# Mutating a nanobody against AP complex subunit sigma

The target is AP complex subunit sigma from Triparma: MIKAVLIINNHGLPRLQKYFSPLPPSHTPPTLTRHIFNSIASRPDSFCNYLNLHIEDWGDVKLIYRHYATLYFVFAVDSQESDLGILDLIQVFVESLDKCFCNVCELDLIFHSDKVHYVLDEIVSGGMVLETNISMVLESVREQGKLGKSSLRMGEGKQNDVYRR

The starting nanobody, numbered sequentially like the target, is: EVQLQASGGGFVQPGGSLRLSCAASGSTLSSYSVGWFRQAPGKEREFVSAISAGDPSKSYYADSVKGRFTISRDNSKNTVYLQMNSLRAEDTATYYCAPINQYDDLDGLDYWGQGTQVTVSS

Computed backbone of the complex, before any changes:
Amino acid sequence: MIKAVLIINNHGLPRLQKYFSPLPPSHTPPTLTRHIFNSIASRPDSFCNYLNLHIEDWGDVKLIYRHYATLYFVFAVDSQESDLGILDLIQVFVESLDKCFCNVCELDLIFHSDKVHYVLDEIVSGGMVLETNISMVLESVREQGKLGKSSLRMGEGKQNDVYRR
Amino acid sequence: EVQLQASGGGFVQPGGSLRLSCAASGSTLSSYSVGWFRQAPGKEREFVSAISAGDPSKSYYADSVKGRFTISRDNSKNTVYLQMNSLRAEDTATYYCAPINQYDDLDGLDYWGQGTQVTVSS
């Protein structure tokens, strides 16, 4: 099971957070994000992109991650998930974002967080892999854009979710 | 952390132009996405423009300034610029620049610095 998916910048700030399991009472999203970041950011680049970590109420989890310039793409998963399978899934997610945003950057995640969440939701649902075909993901994102156009006003610098209610 | 200082404000007639500068002290600016924000008296601070750290072709503009303002960066001078053309009275505000990479919430920041005043009036 995938417990969480995070995108974290080089300063430990979240750009995307999706939790598929309840957080323990000792953690909030910020404290958990900080703990995850502190665990991966100090590691030399020569280390594998895999780390065991104990998180209260989640038990032993694997952090599987890739670092792309200013962003860490992190999956927290249990022992049922294949390490190689999750690394491939990170690649699918990054390539899907790259095609949606024409070379995705941190600003795209800030100003279009709803679209980033939609892309992730086409790939992972309920902690389980849903889709790995990038063409199918992109087709779904394009069709969603036709149905919910008002959220595309994000270029004004506010996090204006047209469905903010 | 990086500290940014905005400069280049002044008085200008409607239709005029100004170029604002945002310079870093103590750190290299090239690793930061930078945003321009403005606040008129009695109004909330609003987003104006932002430029990506890694890809200067990735920039964002508020609808109210799109087509009139251009954000750019020169990493060799450790500076981000905001070229403001076709200025209007409603562009009158104090302008601030901030490193976006360091903040969770663009609205909750207390250390925006002094900013630079832009006044557009006949």

All structures and effects described here are computed, not measured by experiment.

## I51P

Binder Ile51, in CDR2, only grazes target Leu107. Introduced into the starting design, our current lead, I51P produces a large predicted loss in binding. The mutant cannot be placed reliably on the target. So faint a contact hardly explains this, and Ile51 more likely helps shape CDR2.

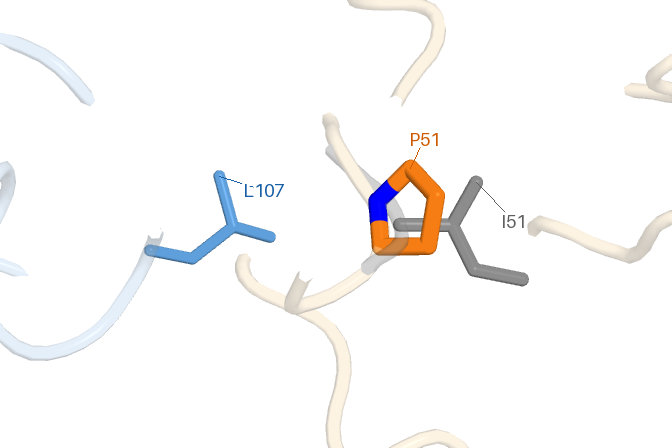
I51P overlaid on the lead's pose near Leu107, with the old side chain gray, the new one orange and the target blue. Here and below, any dashes link polar atoms that lie close in one sampled model; the description keeps to bonds found in a majority of the models.

## Y32F+A50L

Binder Tyr32, in CDR1, rests against target His11, and Ala50, in CDR2, against target Leu107 and Phe111. After Y32F+A50L, the binder is predicted to hold on far more loosely than the current lead. No dependable pose emerges. Leucine may fit the hydrophobic patch poorly, or the tyrosine hydroxyl may matter; this mutant cannot separate the two.

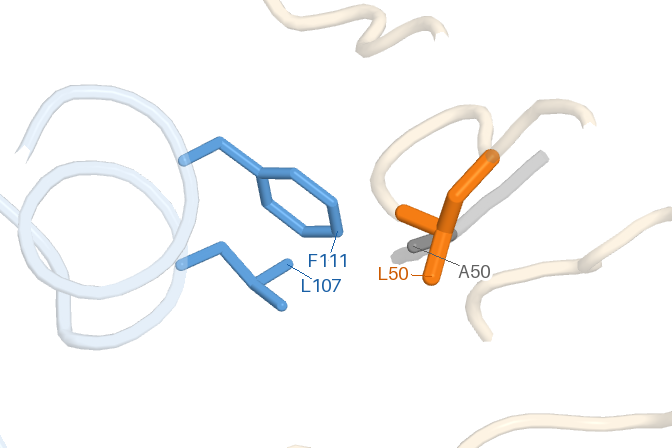
A50L beside target Leu107 and Phe111.

## A50W+Y103M

Ala50 changes again, along with Tyr103 in CDR3, which brushes target Leu13 and Arg15. The binder with A50W+Y103M is predicted to underperform the current lead.

The pose shifts, with Trp50 against target Cys105 and Leu107 but not Phe111, and Met103 against target Ala69. Binder Lys58 loses its hydrogen bond to the backbone of target Cys102, while binder Asp105 bonds to target His11 but nears the like charge of Glu106. The new arrangement apparently gives up more than it gains.

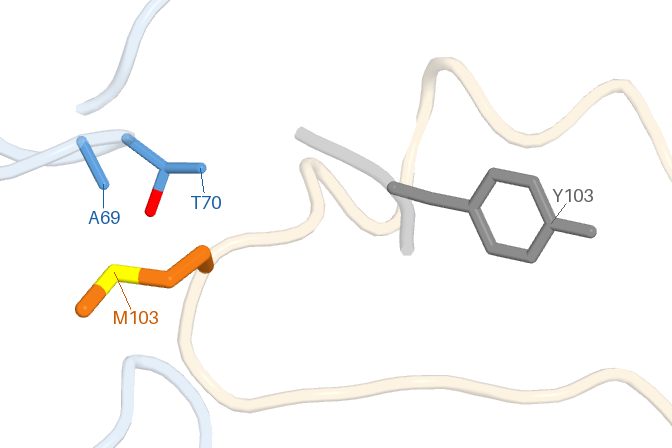
Y103M near target Ala69 and Thr70, with the old binder overlaid on the new pose.

## D104R

Binder Asp104, in CDR3, lies against target Leu13. Introduced into the current lead, D104R produces a predicted gain in binding and is carried forward.

Arg104 itself finds no stable partner. The binder resettles, with Ser31 hydrogen bonding to target His11 and Ser33 to target Glu106, while the Asn101 backbone lets go of target Asn9. The benefit seems indirect, perhaps from removing an acid that sat against a hydrophobic side chain.

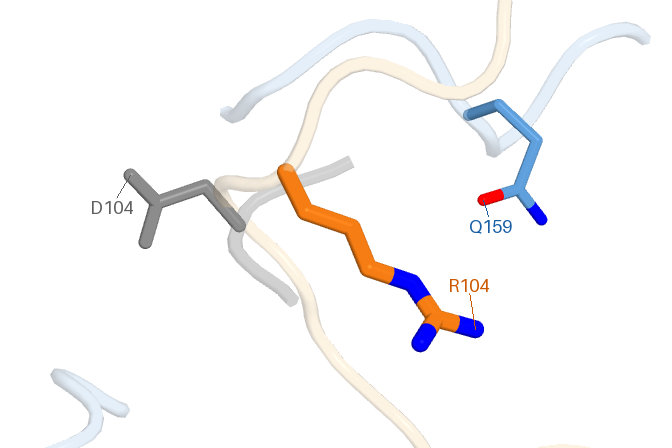
D104R and target Gln159, with the old binder overlaid on the new pose.

## S33N+N101D+Q102L

Binder Ser33 now bonds to target Glu106. In CDR3, Asn101 skims target Leu13 and Arg15, and Gln102 skims Pro14, Arg15 and Ile110. After S33N+N101D+Q102L, the binder is expected to hold on more tightly, and it becomes the current lead.

In the shifted pose, Asn33 meets target Leu107 and Leu102 meets target His11, which binder Ser31 releases. The Asp101 backbone bonds to target Asn9, although its charge sits near Glu106. The backbones of binder Tyr103 and Arg104 bond to target Arg15, and Arg104 leans on Pro14. Better seating of CDR3 plausibly explains the gain, but no single mutation can take the credit.

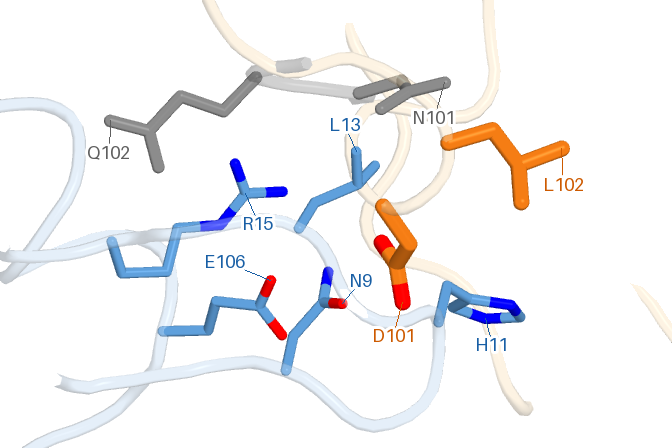
N101D and Q102L among target Asn9, His11, Leu13, Arg15 and Glu106, with the old binder overlaid on the new pose.

## D107G

Binder Asp107, in CDR3, has no lasting contact with the target. The binder with D107G is predicted to match the current lead, which stays. Gly107 makes a backbone-to-backbone hydrogen bond with target Arg164, but a bond so near the chain's end, which may be mobile, is probably worth little.

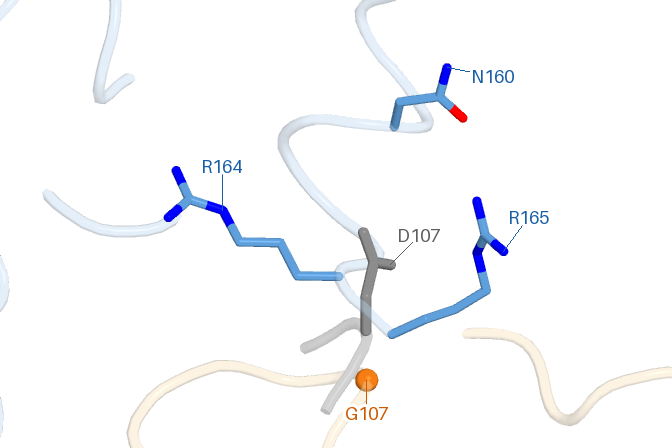
D107G near target Asn160, Arg164 and Arg165.

## I51L+I100V

Binder Ile51 grazes target Leu107, and the backbone of Ile100, in CDR3, bonds to target Arg15. Introduced into the current lead, I51L+I100V produces a large computed loss in binding.

Leu51 remains at the margin, and Val100 settles against target Leu107. The pose moves, and binder residues 100, 103 and 104 all lose their bonds to Arg15. That probably accounts for the drop, though either of these conservative mutations could be the trigger.

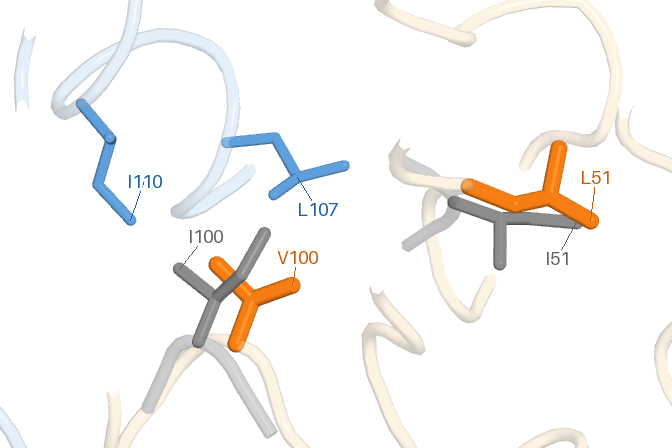
I100V and I51L near target Leu107 and Ile110.

## S52Y

Binder Ser52, in CDR2, sits against target Leu107. After S52Y, the predicted grip is much looser than the current lead's. The mutant has no trustworthy pose, which suggests that an aromatic ring cannot fit where serine approaches the target helix so closely.

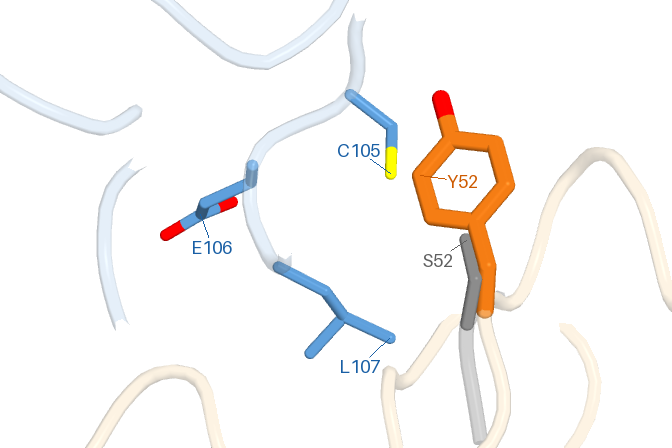
S52Y beside target Cys105, Glu106 and Leu107.

## K58V+R104L

Binder Lys58, in CDR2, bonds to the backbone of target Phe101, Cys102 and Asn103, lies along Cys105 and forms a salt bridge with Asp108. Binder Arg104 touches target Pro14 and Pro30 and bonds through its backbone to Arg15. The binder with K58V+R104L is predicted to underperform the current lead by a wide margin.

The pose shifts, leaving Val58 with only Cys105 and Leu104 with no steady partner, although binder Ile100 gains target Leu107. Valine cannot replace an amine that serves both backbone carbonyls and a carboxylate. That is a likely cost, but R104L may contribute.

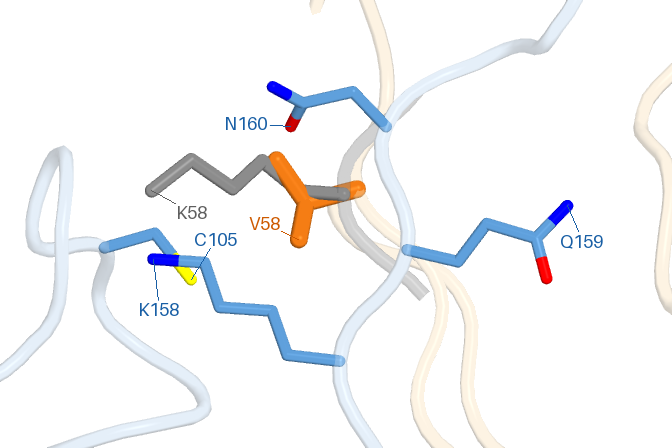
K58V with target Cys105, Lys158, Gln159 and Asn160, the old binder overlaid on the new pose.

## N33D+D55N

Binder Asn33 contacts target Leu107, and Asp55, in CDR2, just reaches target Asn103. Introduced into the current lead, N33D+D55N produces no net change in predicted binding and is not kept.

Asp33 retains Leu107 but brings a negative charge near target Glu106, and Asn55 makes no steady contact. Binder Ile100 picks up Leu107, so small gains and losses may cancel.

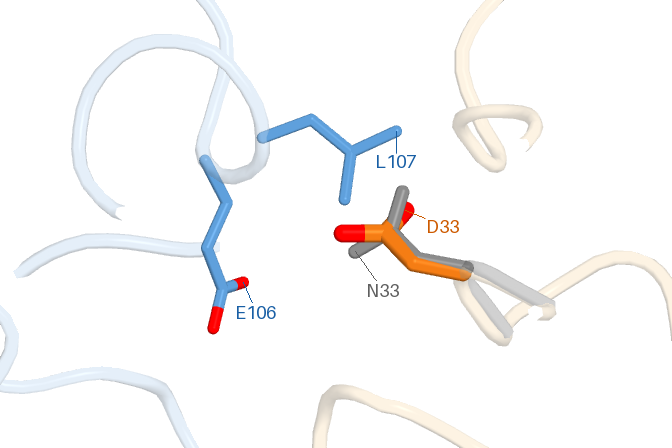
N33D beside target Glu106 and Leu107.

## N33H+S52I+K58W

Binder Asn33 and Ser52 both touch target Leu107, while Lys58 ties target Asp108 and the backbone of residues 101 to 103 to CDR2. After N33H+S52I+K58W, the binder is modelled as holding on far more loosely than the current lead.

No credible pose remains. Crowding around Leu107 and loss of the lysine amine both fit the earlier mutants, but their shares are unknown.

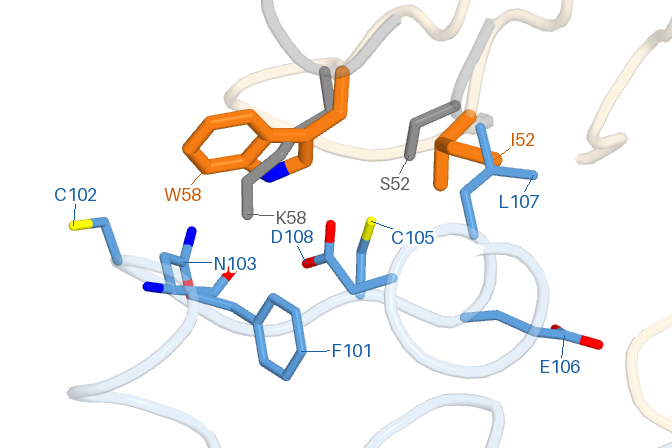
K58W and S52I overlaid on the lead's pose, near target Phe101 to Asn103 and Cys105 to Asp108.

## A53R+P56N

Neither Ala53 nor Pro56, both in the binder's CDR2, contacts the target consistently. The binder with A53R+P56N is predicted to outbind the current lead and takes its place.

Arg53 reaches target Thr70, while Asn56 stays free. Binder Ile100 gains target Leu107 as Ala50 loses it, and binder Lys58 and Tyr60 slip off target Cys105 and His112, respectively. The long arginine may usefully widen the interface, or removing proline may relax the loop.

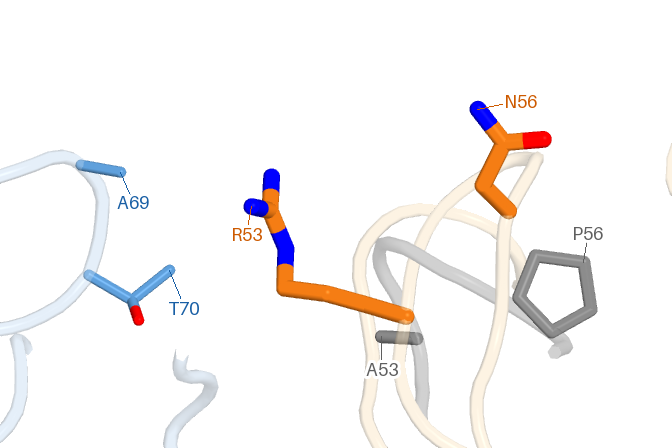
A53R and P56N near target Ala69 and Thr70.

## N33H+Y103E

In this lead, binder Asn33 bonds to target Glu106 and touches Leu107, and the Tyr103 backbone bonds to target Arg15. Introduced into the current lead, N33H+Y103E produces a large predicted loss in binding.

His33 keeps Leu107 but not Glu106, and Glu103 bonds to target His11 instead of Arg15. As the pose shifts, binder Tyr60 and Leu102 gain contacts, but Ser52, Arg53 and Ile100 lose target Leu107, Thr70 and Arg15, respectively. Either mutation may be pulling the loops out of place.

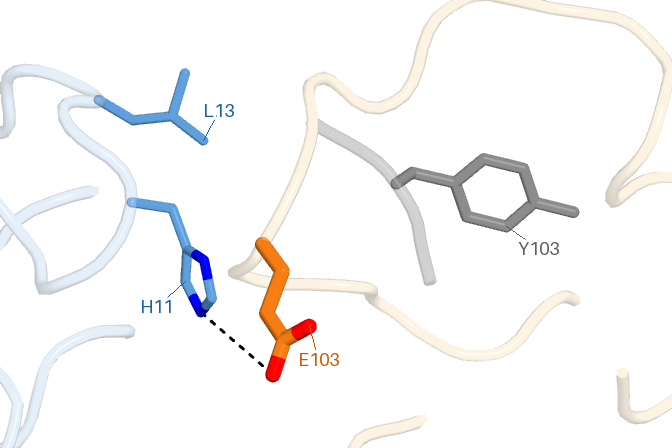
Y103E near target His11 and Leu13, with the old binder overlaid on the new pose.

## A50P+D105L

Binder Ala50 rests against target Phe111, and Asp105, in CDR3, has no steady partner. After A50P+D105L, the binder is expected to hold on much more loosely than the current lead. It cannot be positioned with confidence. Proline may distort the strand entering CDR2, though an effect of D105L cannot be excluded.

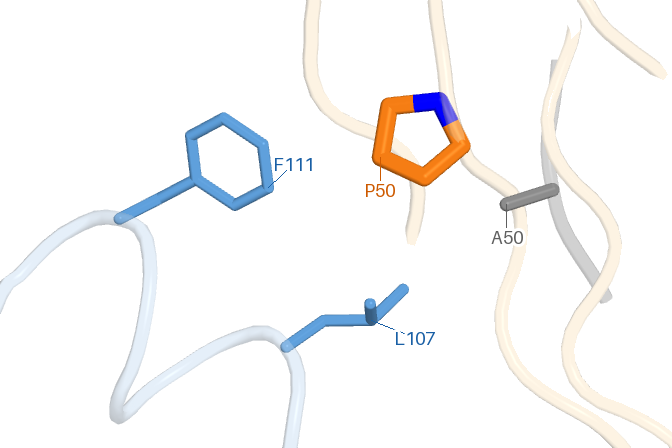
A50P beside target Leu107 and Phe111.

## S57P+R104Y

Binder Ser57, in CDR2, makes no lasting contact, while Arg104 touches target Pro14 and bonds through its backbone to Arg15. The binder with S57P+R104Y is predicted to match the current lead, which stands.

Pro57 remains unengaged. Tyr104 preserves the arginine's contacts, adds target Leu13 and Pro30, and hydrogen bonds to Gln17; binder Tyr60 also bonds to the target Asp108 backbone. These additions bring no evident gain, and the contacts do not tell us why.

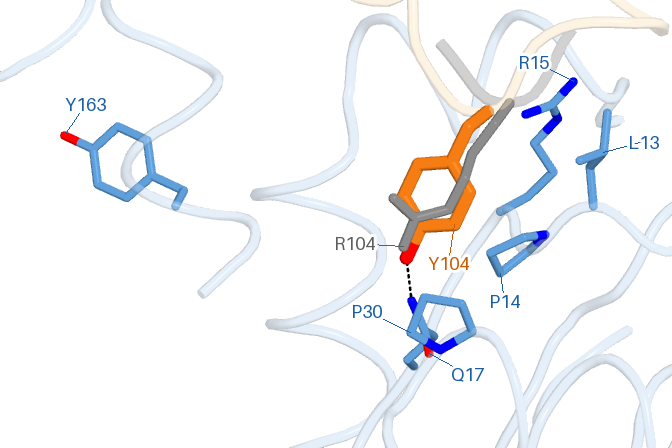
R104Y among target Leu13, Pro14, Arg15, Gln17, Pro30 and Tyr163.

## The resulting design

The best design carries S33N+A53R+P56N+N101D+Q102L+D104R. It has a confidently modelled interface and is predicted to bind far better than the starting nanobody.

Its sequence is: EVQLQASGGGFVQPGGSLRLSCAASGSTLSSYNVGWFRQAPGKEREFVSAISRGDNSKSYYADSVKGRFTISRDNSKNTVYLQMNSLRAEDTATYYCAPIDLYRDLDGLDYWGQGTQVTVSS

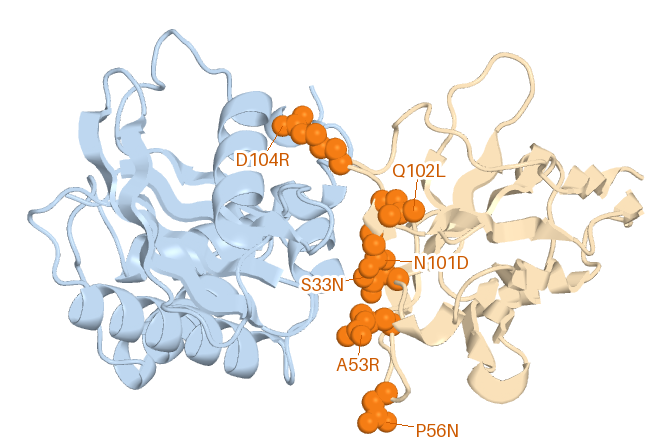
The final complex, with the target pale blue, the binder pale orange and the mutated side chains as orange spheres.

## What the predictions favor

The predictions favor close coverage of the target's helical Leu107, Ile110 and Phe111. Binder Phe47, Tyr60, Ile100 and Leu106 supply hydrophobic surface, with small residues at 50 and 52 and asparagine at 33, which also bonds to target Glu106. Beside this patch, binder Lys58 provides a long, positive side chain for target Asp108 and the neighboring backbone, and Tyr60 adds a hydrogen bond to Asp108.

CDR3 holds target Arg15 and Asn9 through its backbone, so loop shape appears to matter as much as side-chain chemistry. Binder Leu102 covers target His11. Arginine at 104 is preferred to aspartate, and tyrosine there looks acceptable. At the edge, binder Arg53 reaches target Thr70, though its contribution is never isolated.

The models argue against tyrosine at 52 and proline at 51 most directly. Every mutant that replaces Ala50, Ile51, Ser52, Lys58 or Tyr103, or puts histidine at 33, is predicted to bind worse, although most carry other mutations too. Extra contacts are best avoided when they displace CDR3 from target Arg15.